Scientist: A proline sits in a loop of our target, the bacterial ATP synthase epsilon chain, and a 69-residue minibinder is modelled against it.

The target sequence is MKLQILTPKKVVLEEEIESITAPAKDGEITVLAHHTPLFTLLKEGIVKIKHDAKETFLSIGSGYLETDGKKVYLLVSSAYHQDEIDESELTKAHEEAKKKVKEAPTDKERHEAMATLRKSLIDIKLLQKVKKTKRSI

The starting binder is DLLEIAREFARLFRENRPSDEAMVDAKESVLESIRVVARAEDNGDSPEDIEALSAELRRDFAEFRRLLR

How do they meet?

Colleague: That proline, target Pro8, touches binder Phe13 in helix 1 and Val24, Lys27, Glu28 and Leu31 in helix 2. The helices also cover target strand residues Phe39, Tyr64 and Leu75. All structures and outcomes here are computed, and none comes from an assay.

Scientist: What do Arg7Ile and Val24Trp do in the first round?

Colleague: Together they are predicted to be harmful. Binder Arg7 originally rests on target Phe39, and Val24 on target Pro8 and Lys9. The variant has no reliable placement. Tryptophan may crowd the loop, but the substitutions aren't separated. The start remains the running best.

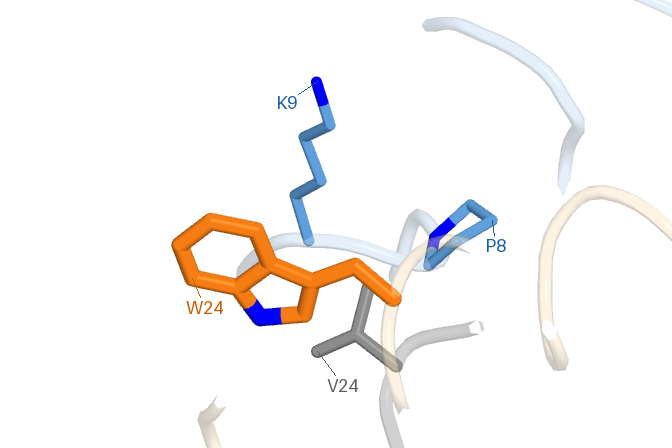
Val24Trp beside target Pro8 and Lys9, with the old side chain gray, the new one orange and target residues blue. Throughout, dashed lines are the polar contacts of just the one model drawn; the description keeps to bonds found in a majority of the models.

Scientist: What about Ala10Val, Phe13Leu and Ile34Tyr?

Colleague: That is a large predicted loss, so they are dropped. Beforehand, binder Ala10 meets target Phe39, Phe13 meets Thr7, Pro8 and Leu75, and Ile34 meets Tyr64. No dependable pose emerges afterward; resizing these hydrophobic side chains together may spoil the fit.

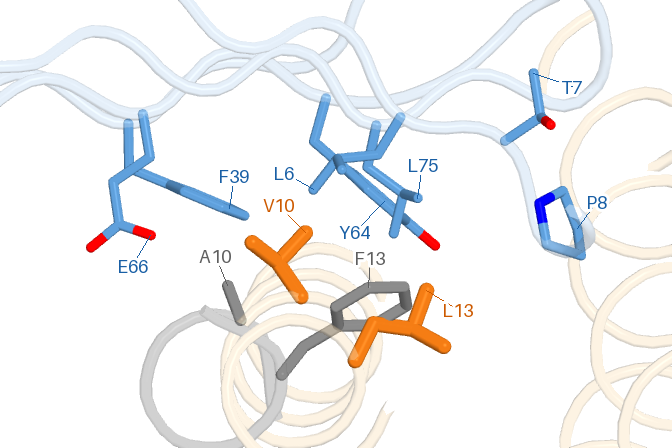
Ala10Val and Phe13Leu amid target Pro8, Phe39, Tyr64 and Leu75.

Scientist: And Arg14Val, in helix 1?

Colleague: It is predicted to be helpful and joins the running best. Arginine's salt bridge to target Glu66 goes, while valine keeps the Tyr73 contact and adds Gln4 and Leu6. The binder shifts, and its Ala6 backbone hydrogen-bonds to target Tyr64. A compact nonpolar side chain plausibly settles better against these strands.

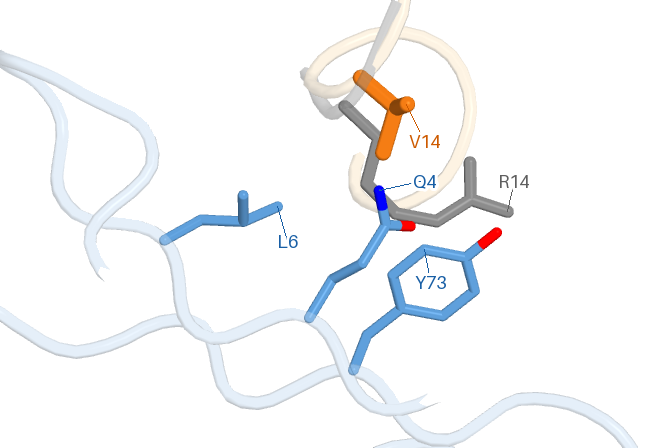
Arg14Val near target Gln4, Leu6 and Tyr73, with the old binder overlaid on the new pose.

Scientist: How does Arg7Asn fare?

Colleague: It is predicted to be neutral, and Arg7 stays. In the shifted pose, arginine forms a salt bridge with target Glu66. Asparagine hydrogen-bonds to the same partner, which may compensate.

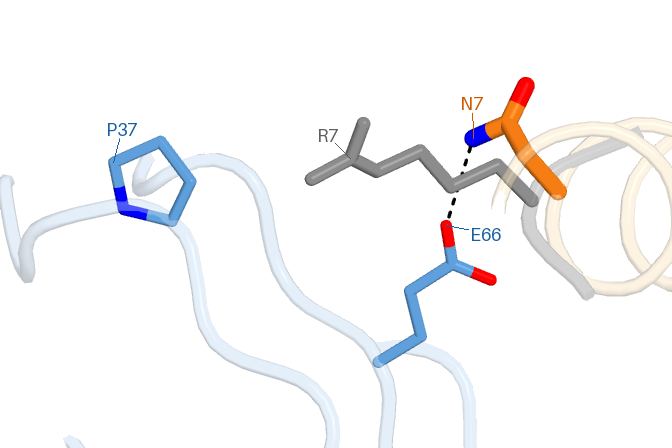
Arg7Asn with target Pro37 and Glu66.

Scientist: What comes of Phe13Ala, Lys27Arg and Glu28Asp?

Colleague: That variant is far less likely to bind, by the model, and is set aside. All the original residues touch target Pro8, with Phe13 also reaching Leu6, Thr7 and Leu75. The new pose is uncertain. Removing the ring could leave a hollow, though the other substitutions may contribute.

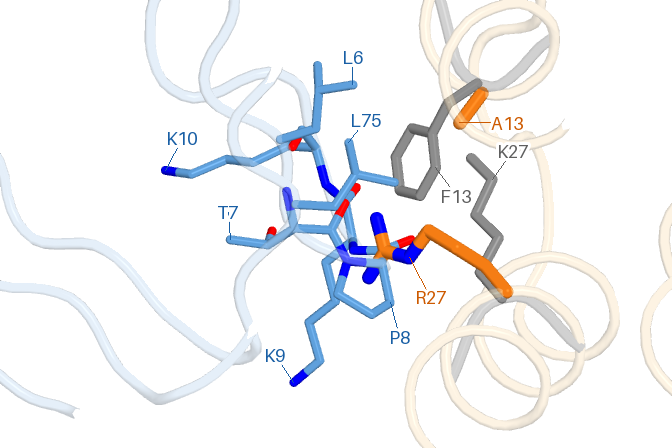
Phe13Ala and Lys27Arg overlaid on the earlier pose, near target Thr7, Pro8, Lys9 and Leu75.

Scientist: And a round with Phe13Tyr, Glu28Ile and Arg35Gly?

Colleague: They bring a predicted gain, and all carry forward. Tyr13 keeps only target Leu75 among phenylalanine's partners, while Ile28 adds target Lys9 to Pro8. Gly35 gives up arginine's contacts with target Leu41 and Gly63 and its hydrogen bond to Ser62. The binder moves, bringing its Leu2 and Leu3 onto target Leu41. Added nonpolar contact may explain the gain, but this round credits no single substitution.

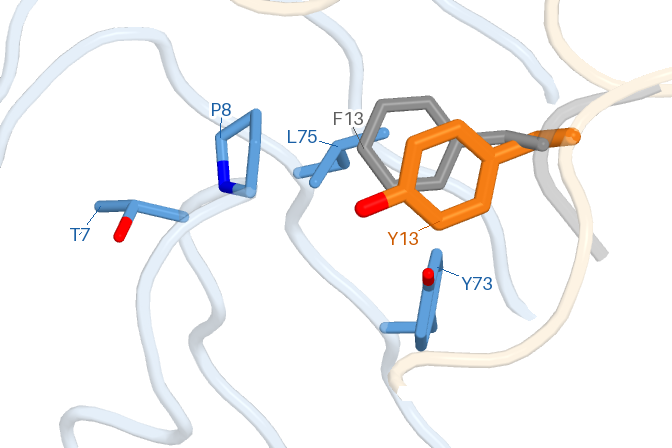
Phe13Tyr near target Thr7, Pro8, Tyr73 and Leu75, with the old binder overlaid on the new pose.

Scientist: What happens with Ala6Glu and Glu32Thr?

Colleague: The pair is expected to hurt and isn't kept. Binder position 6 moves from target Phe39 to Leu41 and Tyr64, and position 32 trades a glancing touch of Ser62 and Ser77 for Glu112. Binder Leu2 and Leu3 lose target Leu41. A carboxylate in that hydrophobic patch is one possible cause.

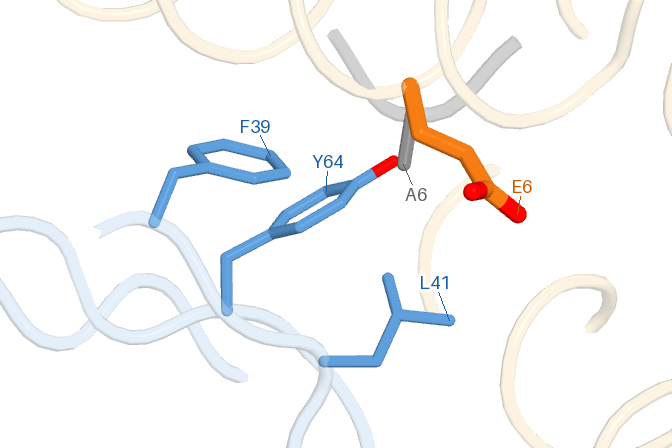
Ala6Glu among target Phe39, Leu41 and Tyr64.

Scientist: How about Leu31Tyr and Ile34Val, in helix 2?

Colleague: They are predicted to be strongly deleterious, so neither stays. Binder Leu31 nestles against target Pro8, Leu75, Val76 and Ser77, with a backbone hydrogen bond to Ser62. Tyrosine loses that bond but makes others to the Leu75 and Val76 backbone, while position 34 switches from target Leu41 to Tyr64. These contacts don't readily explain so large a loss.

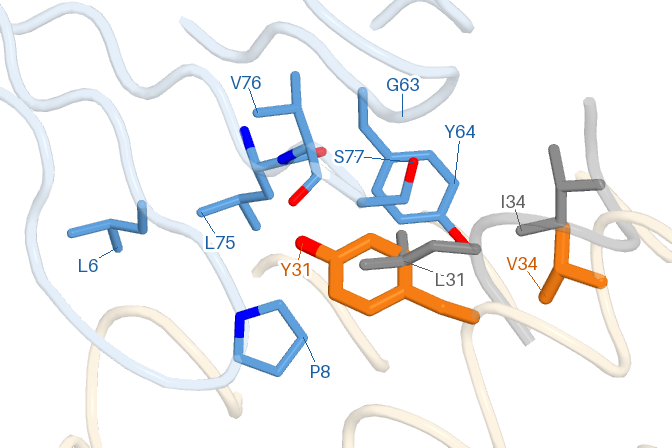
Leu31Tyr and Ile34Val with target Pro8, Tyr64, Leu75 and Val76.

Scientist: What does Ile28Glu do alone?

Colleague: Restoring glutamate is predicted to be harmful, and Ile28 stays. Glutamate still touches target Pro8 and even forms a salt bridge with Lys9. I infer that nonpolar contact with the proline ring and lysine's carbon chain is worth more here than pairing charges.

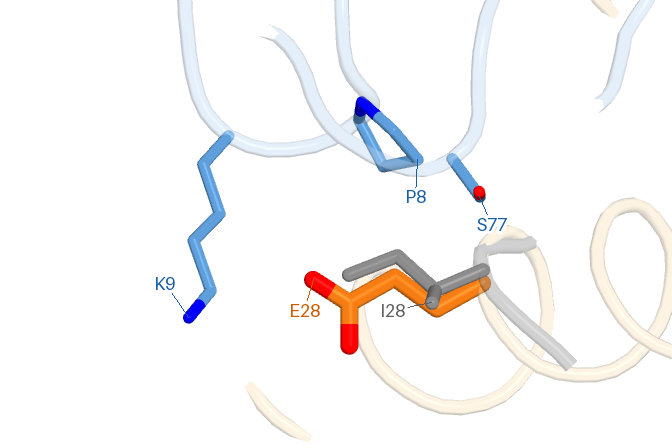
Ile28Glu beside target Pro8, Lys9 and Ser77.

Scientist: And Glu32Asp?

Colleague: It is predicted to be harmless, without displacing the running best. Glutamate only grazes target Ser62 and Ser77, whereas the shorter aspartate hydrogen-bonds to Ser77. That bond may merely replace one with water.

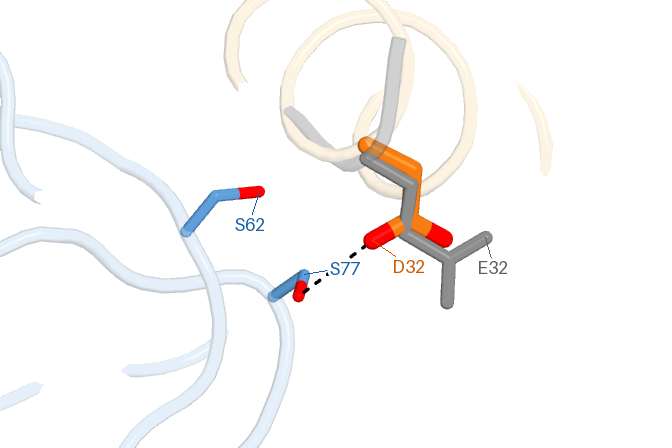
Glu32Asp near target Ser62 and Ser77.

Scientist: Farther along helix 2, what about Glu41Gln?

Colleague: It is expected neither to help nor to hurt, so binder Glu41 remains. Its salt bridge to target Lys25 becomes an uncharged contact, suggesting that this charge pair contributes little.

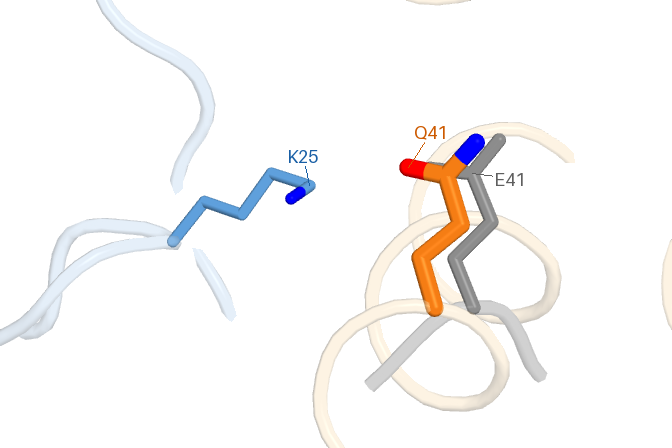
Glu41Gln beside target Lys25.

Scientist: How do Tyr13Glu and Leu31Phe fare?

Colleague: They give a predicted loss and are discarded. Binder Tyr13 leans on target Leu75, which glutamate scarcely reaches. Phe31 adds target Gly63 and Tyr64 but lacks leucine's backbone bond to Ser62. Either the missing ring at 13 or the added bulk at 31 could be responsible.

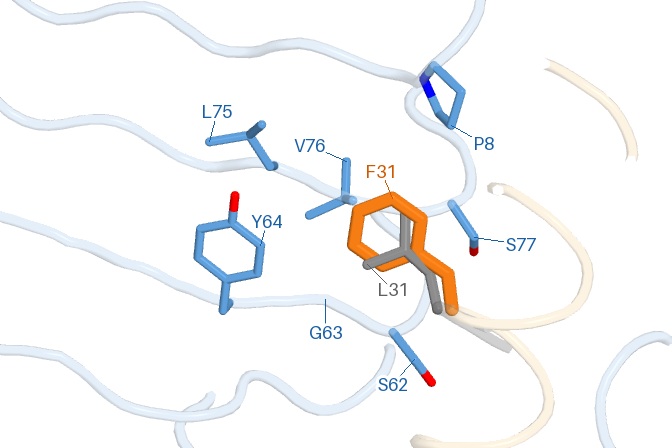
Leu31Phe amid target Pro8, Ser62, Gly63, Tyr64 and Leu75.

Scientist: What follows from Lys27Ala and Ala38Met?

Colleague: This design is more likely to bind, by the model, and becomes the running best. Ala27 preserves lysine's contact with target Pro8. Where Ala38 reaches only target Lys25, methionine extends to Leu41 and Lys43 too, and binder Phe9 gains target Leu75. Methionine's flexible, nonpolar chain may fill spare room, though trimming Lys27 could also matter.

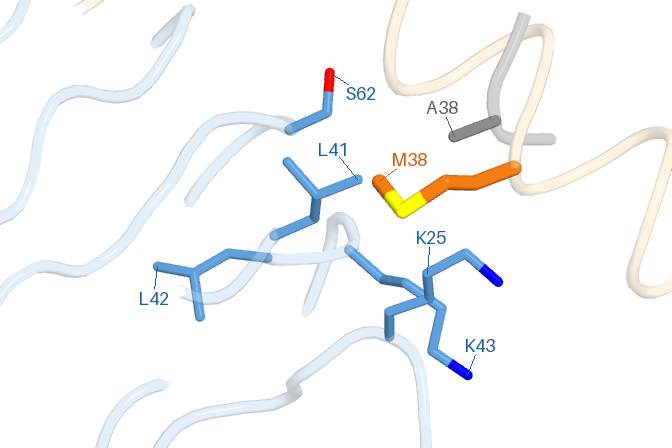
Ala38Met among target Lys25, Leu41 and Lys43.

Scientist: And Leu2Val, at the start of helix 1?

Colleague: There is no predicted gain or loss, and Leu2 is retained. Either side chain meets target Leu41, so the smaller hydrophobic group appears sufficient.

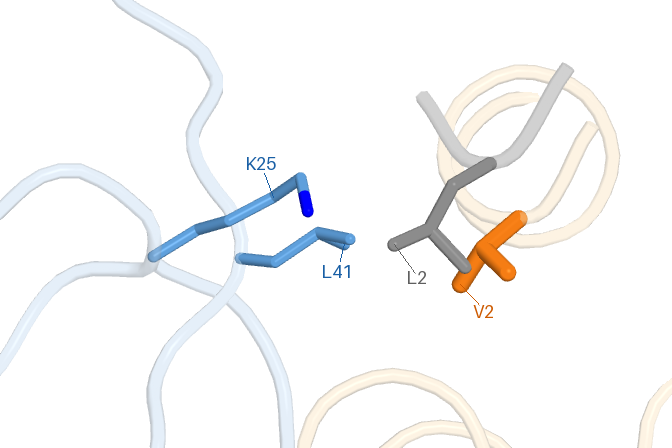
Leu2Val near target Lys25 and Leu41.

Scientist: What about Arg7Ile with Asp42Glu?

Colleague: The pair is predicted to be neutral and isn't adopted. Position 7 still lies against target Phe39, and position 42 keeps its salt bridge to target Lys43, although binder Glu41 loses its bridge to Lys25. Tolerance of Ile7 casts suspicion on Val24Trp in the first round, but the surrounding design differs.

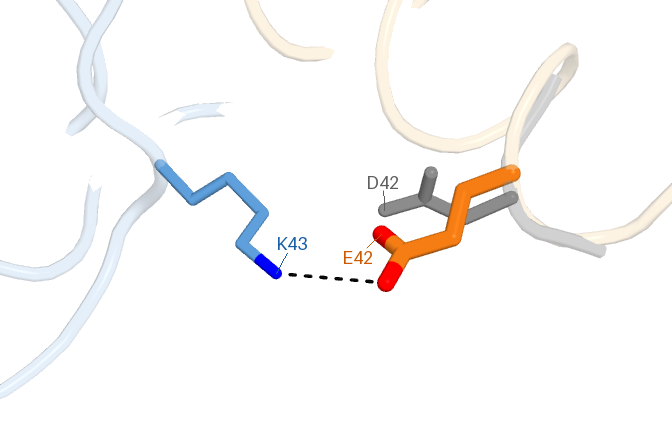
Asp42Glu beside target Lys43.

Scientist: And Arg17Val with Pro18Ile, in the binder's loop?

Colleague: Binding is about as likely as before, by the model, so the running best stands. The original residues only brush target Leu6 and Pro8, respectively, and their replacements make no lasting contact. This loop seems peripheral.

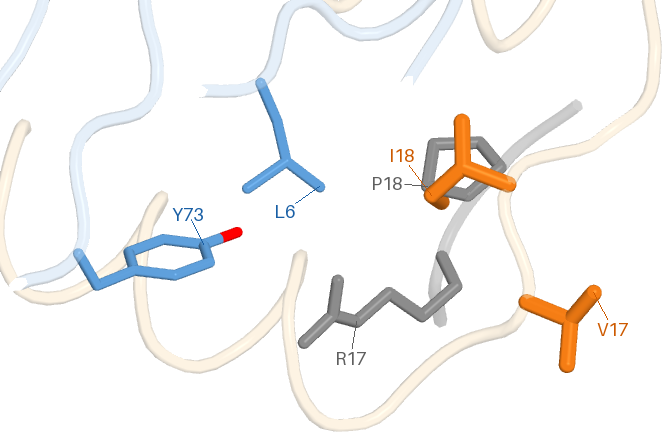
Arg17Val and Pro18Ile with target Leu6 and Tyr73.

Scientist: Which design is best overall?

Colleague: The one carrying Phe13Tyr, Arg14Val, Lys27Ala, Glu28Ile, Arg35Gly and Ala38Met. It shows a large predicted gain over the start, with a confidently modelled interface.

Its sequence is DLLEIAREFARLYVENRPSDEAMVDAAISVLESIGVVMRAEDNGDSPEDIEALSAELRRDFAEFRRLLR

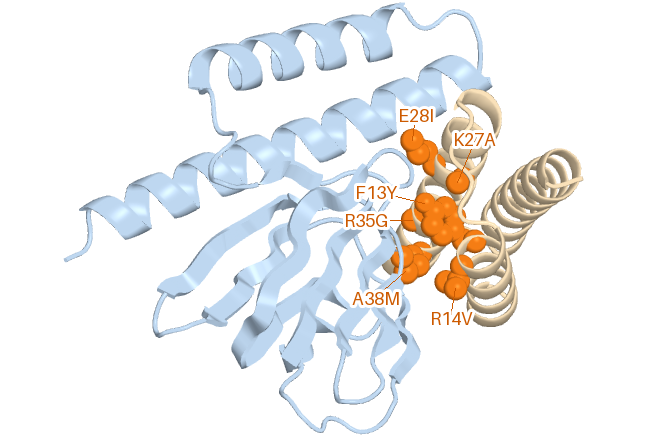
The final complex, with the target pale blue, the binder pale orange and the substituted side chains as orange spheres.

Scientist: So what does this target want from a binder?

Colleague: The predictions favor a largely nonpolar face over target Pro8 and the nearby strands. On the binder, that means Val24 and Ile28 against the proline's loop, Leu31 between Pro8 and the strands, and an aromatic residue at 13 by target Leu75. Small Ala6 and Ala10 sit against target Phe39, while Leu2, Leu3, Ile34 and Met38 cover target Leu41. Valine is favored over arginine at 14, though it is not among the final contacts.

The predictions disfavor glutamate at 28. They also caution against rings at 31, tryptophan at 24, glutamate at 6 and losing the ring at 13, although those lessons come from combined substitutions. Binder Arg39, Glu41 and Asp42 pair with target Glu44, Lys25 and Lys43, respectively, but conservative polar changes at 32, 41 and 42 make little predicted difference. A well-fitted hydrophobic surface appears to matter more than an extra hydrogen bond or salt bridge.